Scientist: The surface this nanobody covers on the cell division protein ZapA, from Ectothiorhodospiraceae, is mostly helical and rich in glutamate, with a short loop and a small hydrophobic patch.

The target sequence is MSQSSEPVRITIMGKEYHVACPPEERADLFASASLIDERMRELRDGGRVVGAERIAVMVALNLAHEKLECQEELERMKKGGADAPERLHALAERIEQNLGRESDTRPNPETGRPPQS

The starting nanobody is QVQLVESGGGLVQAGGSLRLSCAASGFTFSNFAMAWFRRAPGKEREFVAAITPDGGYTYYTDSVKGRFTISRDHAKNTVSLQMNSLRPEDTAVYYCARAIFHFNLDRPEGMDYWGQGTRVTVSA

Structure prediction before any mutation:
């Protein structure tokens, strides 16, 4: 009887999108929309980037860079020795927290920084 | 209202150390790469150090590598610059800046907000 395909409404920079989304994925969808909306508003408010499309591209580039750096760090931890699985779990948790930063939980980068070679 | 407020500057003898701090407010600190620039008397601003949003990578101009360490504390919304083995050529006003991009962190035009600066003087 449940209607798992019902659209949910998200708002990014004041524009609404309706997305068909299973209930188990809706928290991630809202977190993603909120992260993008916040990043776009912050760049808009800085006044150096004009236009929603240009701002969206710049946010996407920044997020892609963060993803690539996280992937590189994960690869280093896989090669890094006896405690690498624990560091991988900590890094993965920091990535998830950054993507779902609607809560007050923040990683501490000085204490959670993996060793670098 | 984005604010970046530097502190920790002062007069120090060559070979000494200082720790600069930049308190950030008015934005989600963890979304942004942060940088330190400096301006020596009669010169343009030059890049000193930068740090990625999650603190995973740091970048330094060649003349400070091994002597300066940039770090950030998301609980306190601060970015810091530990400066060791200071030299007279490190004398400058040091500025904290928020980066627009996570790329090209060594360019002043890549920053949308700047602090007022803190003065560091290194005596011979």
């Amino acid at each position: 009887m449940s209607q798992s395909s019902e659209p949910v409404r998200i708002t990014i920079m004041g524009k609404e999108y309706h997305v068909a989304c299973p209930p188990e994925e809706r928290a991630d969808l809202f977190a993603s929309a909120s992260l993008i909306d916040e990043r776009m508003r912050e760049l808009r408010d800085g006044g150096r980037v004009v236009g929603a499309e240009r701002i969206a591209v710049m946010v996407a580039l920044n997020l892609a860079h963060e993803k690539l750096e996280c992937q590189e760090e994960l690869e280093r931890m896989k090669k890094g020795g006896a405690d690498a699985p624990e560091r991988l779990h900590a890094l993965a948790e920091r990535i998830e927290q950054n993507l779902g930063r609607e809560s007050d939980t923040r990683p501490n980068p000085e204490t959670g920084r993996p060793p670098q070679s | 209202q984005v604010q970046l407020v530097e502190s920790g500057g002062g007069l120090v003898q060559a070979g000494g150390s200082l720790r600069l701090s930049c308190a950030a407010s008015g934005f989600t600190f963890s979304n942004f790469a942060m940088a330190w620039f400096r301006r020596a008397p009669g010169k343009e601003r030059e890049f000193v150090a930068a740090i990625t949003p999650d603190g995973g990578y740091t970048y330094y101009t060649d003349s400070v590598k091994g002597r300066f360490t940039i770090s950030r504390d998301h609980a306190k919304n601060t970015v810091s610059l530990q400066m060791n083995s200071l030299r007279p050529e490190d004398t400058a006003v040091y500025y904290c800046a928020r980066a627009i991009f996570h790329f090209n962190l060594d360019r002043p035009e890549g920053m949308d907000y700047w602090g007022q600066g803190t003065r560091v003087t290194v005596s011979a």

How should I read the variants?

Colleague: Structures and binding effects alike are computed, not measured, and reflect how a predictive model rates the interface. Each variant is built on and compared with the current lead, initially the starting design. Numbering runs sequentially along each chain, without an antibody scheme.

Scientist: What happens with Thr28Ala in the binder's CDR1 and Pro53Ser in CDR2?

Colleague: The pair gives a large predicted loss, with no reliable placement on ZapA. Thr28 hydrogen-bonds to target Glu38 and Glu42, whereas Pro53 only grazes target Glu66. The missing hydroxyl is the likelier cause, but this variant cannot separate the two.

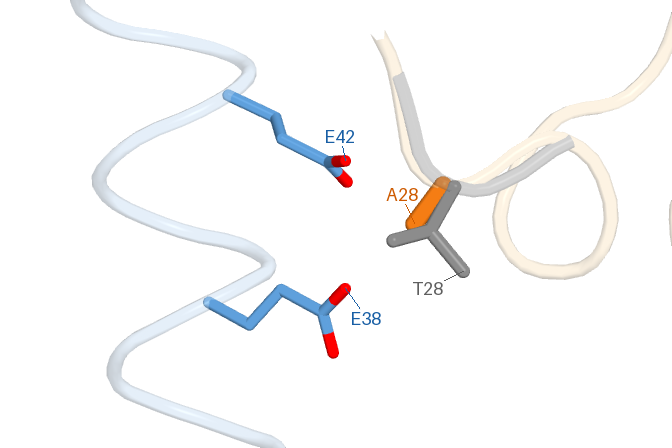
Thr28Ala is overlaid on the earlier pose near target Glu38 and Glu42, with the old side chain gray, the new one orange and target residues blue. These views use one predicted model apiece and draw its polar contacts as dashes; the description keeps to bonds found in a majority of the models.

Scientist: What about Ser30Glu in CDR1 with Phe103Thr in CDR3?

Colleague: That variant is predicted to bind far worse, and its pose is uncertain. Ser30 has no consistent contact, but Phe103 rests against target His65. Threonine may be too short to replace the ring, and glutamate may be unwelcome near an acidic surface.

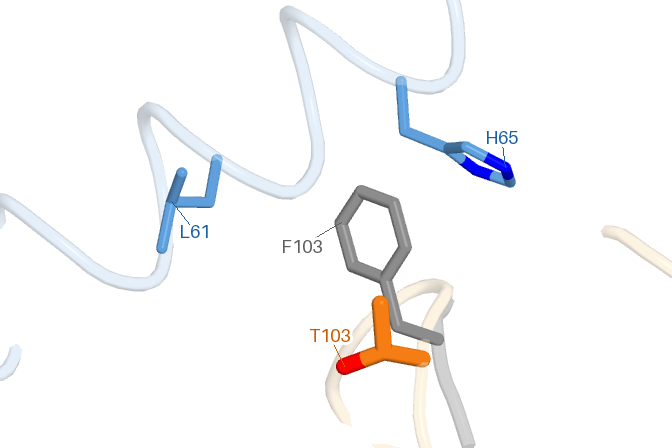
Phe103Thr is overlaid on the earlier pose beside target Leu61 and His65.

Scientist: And Tyr59Lys in CDR2 with Tyr113Val in CDR3?

Colleague: Together they are predicted to destabilize the complex greatly, leaving no dependable pose. Tyr59 makes no lasting contact, while Tyr113 hydrogen-bonds to the backbone of target Asp45 and lies against Gly46. Valine lacks both that reach and the hydroxyl, which may contribute.

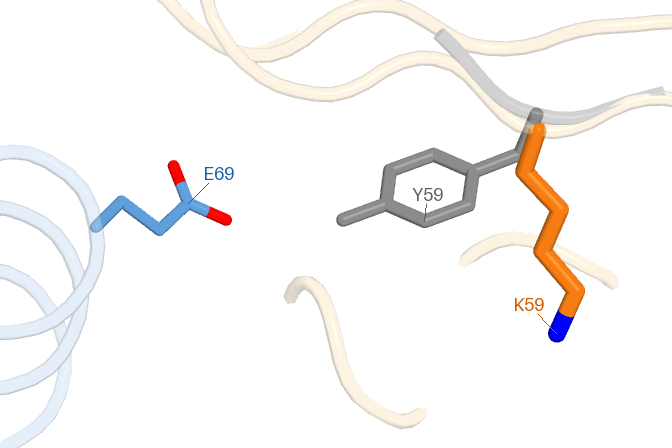
Tyr59Lys is overlaid on the earlier pose with target Glu69.

Scientist: How does Asp112Tyr in CDR3 fare?

Colleague: It underperforms badly in silico. Asp112 fits against Gly46 and Arg48 of the target loop, where a small acidic side chain plausibly suits the arginine. Tyrosine adds bulk and removes the charge, though its own contacts cannot be assigned.

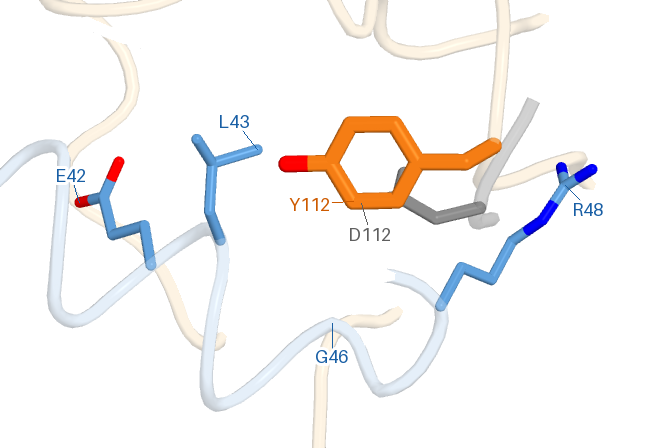
Asp112Tyr is shown with target Glu42, Leu43, Gly46 and Arg48.

Scientist: What do Asn31Lys and Phe32His do in CDR1?

Colleague: They are predicted to diminish binding sharply. Asn31 leans on target Arg39 and hydrogen-bonds to Glu42, which binder Phe32 also touches. Lysine might repel the arginine, or histidine might pack less well, but there is no trustworthy pose to tell.

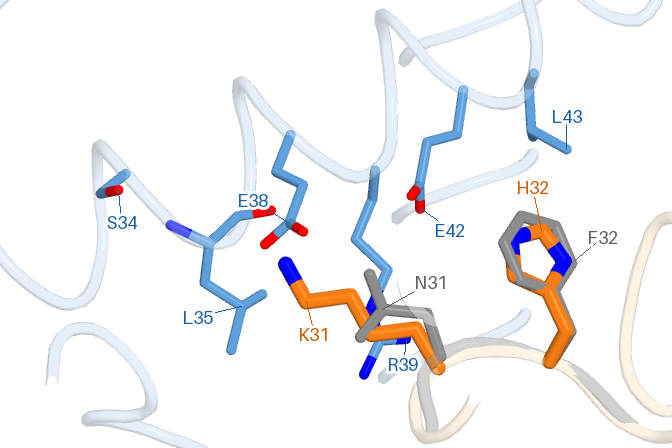
Asn31Lys and Phe32His are overlaid on the earlier pose near target Glu38, Arg39 and Glu42.

Scientist: What about Thr52Arg in CDR2?

Colleague: It brings a predicted gain and becomes the current lead. Threonine scarcely reaches target Glu69, whereas arginine forms a salt bridge with it and both packs against and hydrogen-bonds to target His65. The binder shifts and its Tyr57 loses a hydrogen bond to target Arg76, but the longer reach apparently outweighs that.

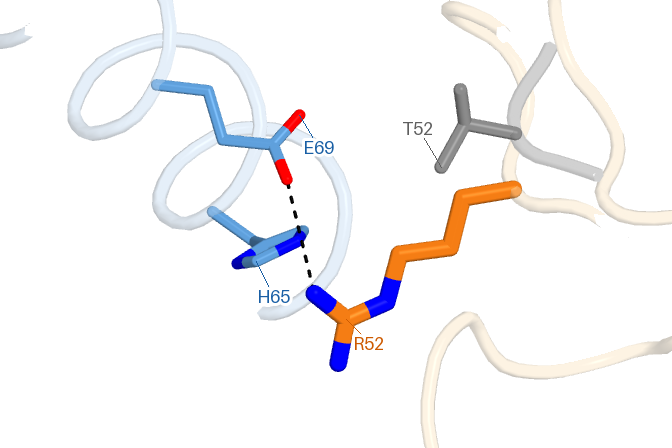
Thr52Arg is shown with target His65 and Glu69.

Scientist: And Ile100Tyr in CDR3?

Colleague: It is predicted to bind worse. Tyrosine keeps isoleucine's packing against target Arg48 and its backbone hydrogen bond to Asn62, and adds contact with target Val49 and Met58. The pose moves, restoring binder Tyr57's bond to target Arg76. These added contacts do not explain the loss.

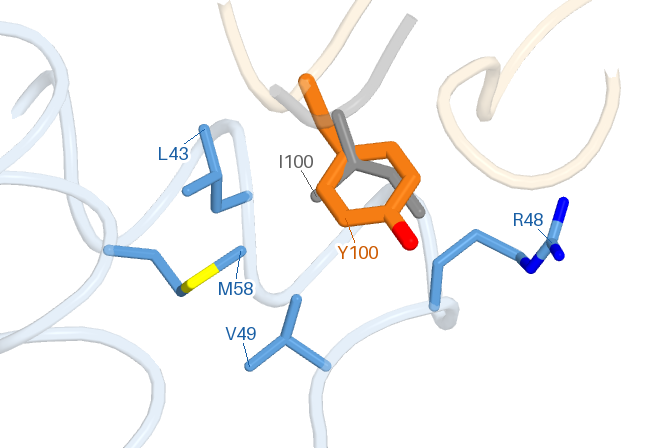
Ile100Tyr is shown among target Leu43, Arg48, Val49 and Met58.

Scientist: How about Phe32Lys in CDR1 with Glu109Tyr in CDR3?

Colleague: The predicted loss is large, and no convincing pose emerges. The Phe32 ring that lies against target Glu42 is gone. Glu109 has a backbone hydrogen bond with target Arg48, which tyrosine could in principle keep, though the negative charge may also help there. Either substitution could be responsible.

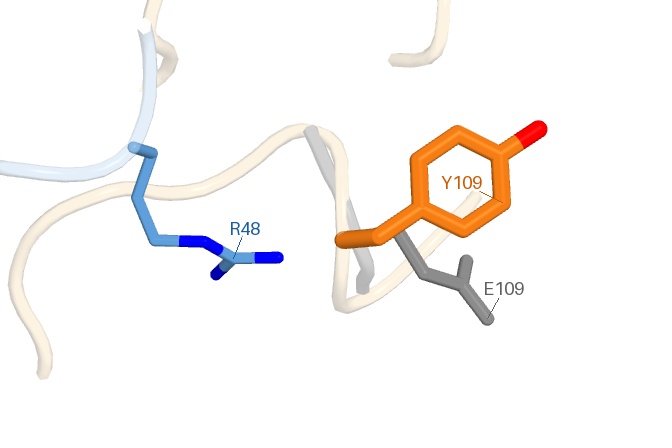
Glu109Tyr is overlaid on the earlier pose beside target Arg48.

Scientist: What comes of Asp54Asn in CDR2 with Tyr113Asn in CDR3?

Colleague: This variant underperforms in silico. In a shifted pose, Asn54 replaces a like-charge approach to target Glu69 with a hydrogen bond, and binder His102 gains one to target His65. However, Asn113 loses the bond to target Asp45 and hardly meets Gly46, which probably costs more than the rest returns.

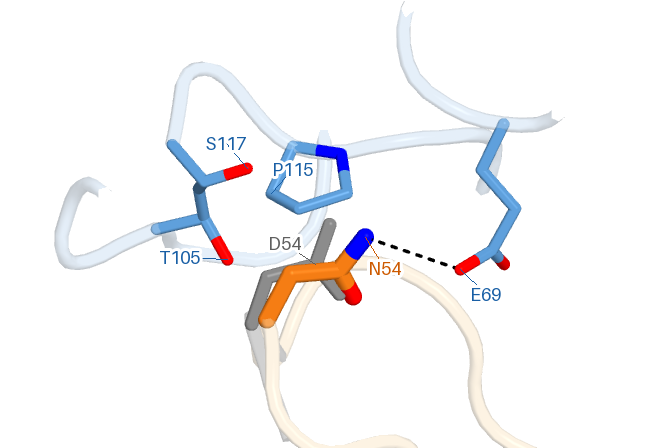
Asp54Asn is shown near target Glu69, with the old binder overlaid on the new pose.

Scientist: And Arg52Ile with Tyr57Arg, both in CDR2?

Colleague: The pair is predicted to boost binding, and both enter the current lead. Ile52 gives up arginine's polar bonds but packs against target His65 and Glu69. Arg57 keeps tyrosine's contact with Glu69 and adds salt bridges to it and target Glu72. As the pose adjusts, binder Asp54 no longer crowds Glu69, and binder Asn31 gains a hydrogen bond to target Glu38. The positive charge may be better placed at 57, though neither substitution is isolated.

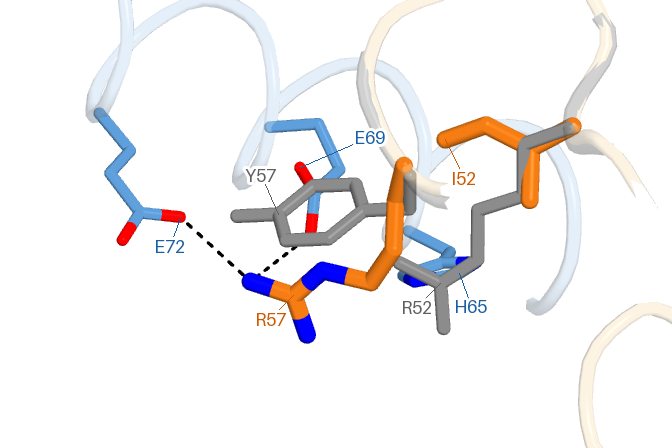
Tyr57Arg and Arg52Ile are shown with target His65, Glu69 and Glu72, with the old binder overlaid on the new pose.

Scientist: What does Asp112Ile do in CDR3?

Colleague: It is predicted to destabilize the complex severely, and the binder's position becomes uncertain. Both an aromatic and an aliphatic replacement fare poorly, suggesting that the spot beside target Gly46 and Arg48 favors aspartate's charge, its small size or both.

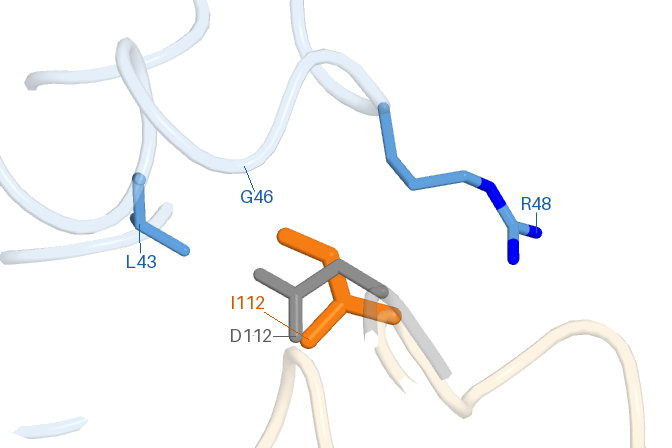
Asp112Ile is shown with target Leu43, Gly46 and Arg48.

Scientist: How do Ile100His and Tyr113Asn fare together in CDR3?

Colleague: They give a large predicted loss, without a reliable pose. In the current lead, Ile100 packs against target Arg48 and Met58, a setting that may not suit polar histidine. Tyr113's hold on target Asp45 and Gly46 may matter too: each variant replacing it loses ground, though always alongside another substitution.

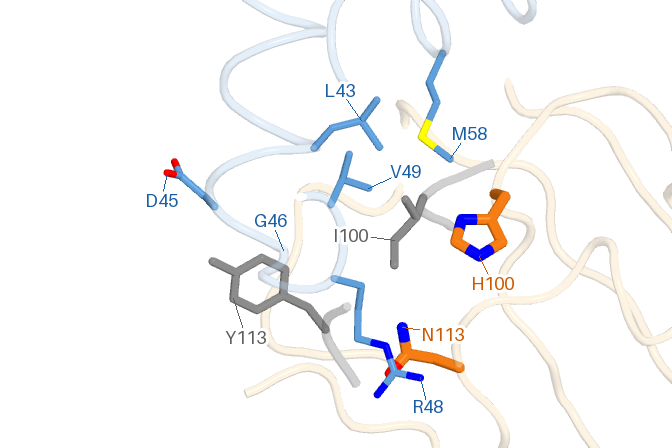
Ile100His and Tyr113Asn are shown with target Asp45, Gly46, Arg48 and Met58.

Scientist: And Arg98Tyr, at the base of CDR3?

Colleague: It is predicted to bind far worse, with its new contacts unresolved. Arg98 hydrogen-bonds to the backbone of target Glu42. Tyrosine probably cannot reproduce that geometry, and it removes a positive charge near an acidic helix.

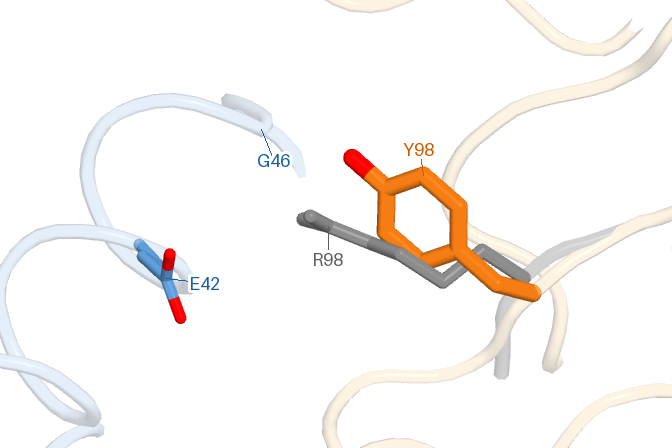
Arg98Tyr is overlaid on the earlier pose near target Glu42 and Gly46.

Scientist: What about CDR1's Thr28Ala by itself?

Colleague: Alone, it is predicted to diminish binding greatly. The backbone hydrogen bond with target Glu42 survives in a shifted pose, but the side-chain bonds to Glu38 and Glu42 vanish, along with packing against Glu38. This isolates position 28 and suggests that its hydroxyl anchors CDR1.

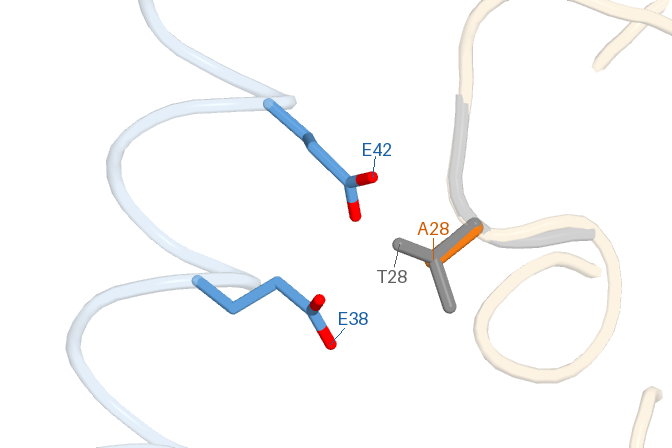
Thr28Ala is shown with target Glu38 and Glu42, with the old binder overlaid on the new pose.

Scientist: What happens with Asn31Arg in CDR1 and His102Tyr in CDR3?

Colleague: The variant underperforms by a wide margin in silico. Arg31 turns hydrogen bonds with target Glu38 and Glu42 into salt bridges, but sits near the positive target Arg39. Tyr102 keeps histidine's packing while its side-chain hydrogen bond moves from target His65 to Glu66. The binder shifts, and its Thr28 loses contact with Glu38 and the backbone bond to Glu42. Repulsion and that disturbed anchor may outweigh the salt bridges, although tyrosine could share the blame.

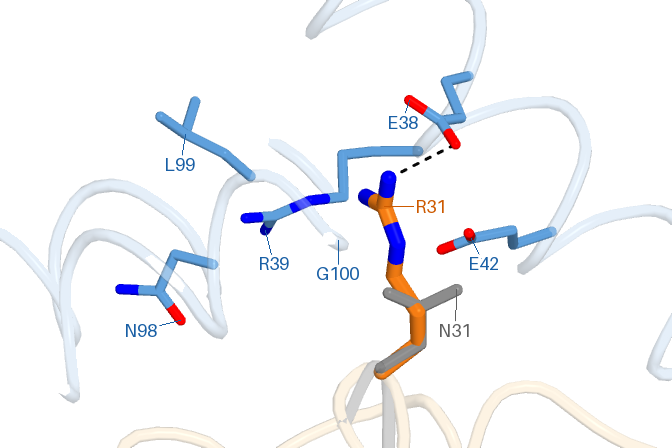
Asn31Arg is shown near target Glu38, Arg39 and Glu42, with the old binder overlaid on the new pose.

Scientist: And Asp54Ser in CDR2 with Phe103His in CDR3?

Colleague: This pair is predicted to stabilize the complex, and both are kept. Asp54 only brushes target Glu66, whereas Ser54 hydrogen-bonds to target Glu69. His103 stays against target His65 but lets go of Leu61. With the pose shifting, binder His102 gains a bond to Glu66, while binder Thr28 and Asn31 lose some contacts. Removing a negative charge among glutamates plausibly helps, but the two effects cannot be separated.

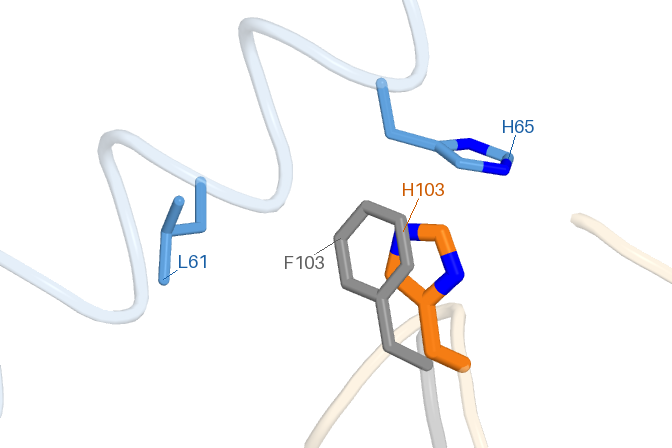
Phe103His is shown with target Leu61 and His65.

Scientist: Which design comes out best overall?

Colleague: The one carrying Thr52Ile, Asp54Ser, Tyr57Arg and Phe103His. It is predicted to bind far better than the start, with a confidently modelled interface.

Its sequence is QVQLVESGGGLVQAGGSLRLSCAASGFTFSNFAMAWFRRAPGKEREFVAAIIPSGGRTYYTDSVKGRFTISRDHAKNTVSLQMNSLRPEDTAVYYCARAIFHHNLDRPEGMDYWGQGTRVTVSA

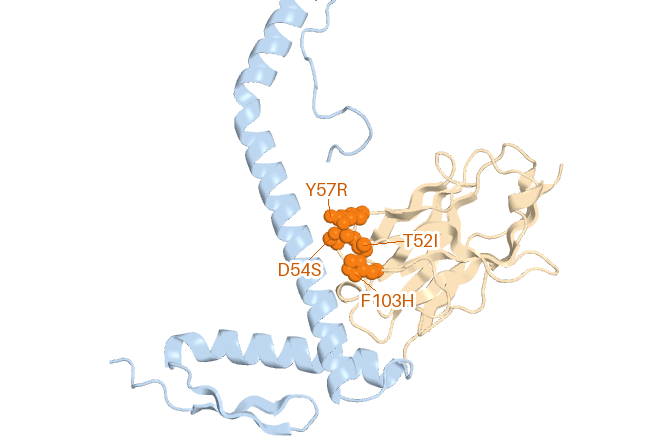
The whole final complex shows the target in pale blue and the binder in pale orange, with side chains that differ from the start as orange spheres.

Scientist: So what does this target want from a binder?

Colleague: Against target Glu38, Arg39 and Glu42, the predictions favor hydrogen-bond donors, namely binder Thr28 and Arg98, with weaker evidence for keeping Asn31 and Phe32. Along the target loop they favor aliphatic Ile100, small acidic Asp112 and probably Tyr113. Binder Phe101 covers target Met58 and Leu61, and rings at 102 and 103 meet target His65.

Facing target Glu69 and Glu72, they favor a CDR2 that combines packing at 52, a neutral hydrogen-bond donor at 54 and a positive charge at 57. They argue against stripping the hydroxyl from 28, putting tyrosine at 98 or 100, placing larger uncharged residues at 112, or adding salt bridges at the expense of existing anchors.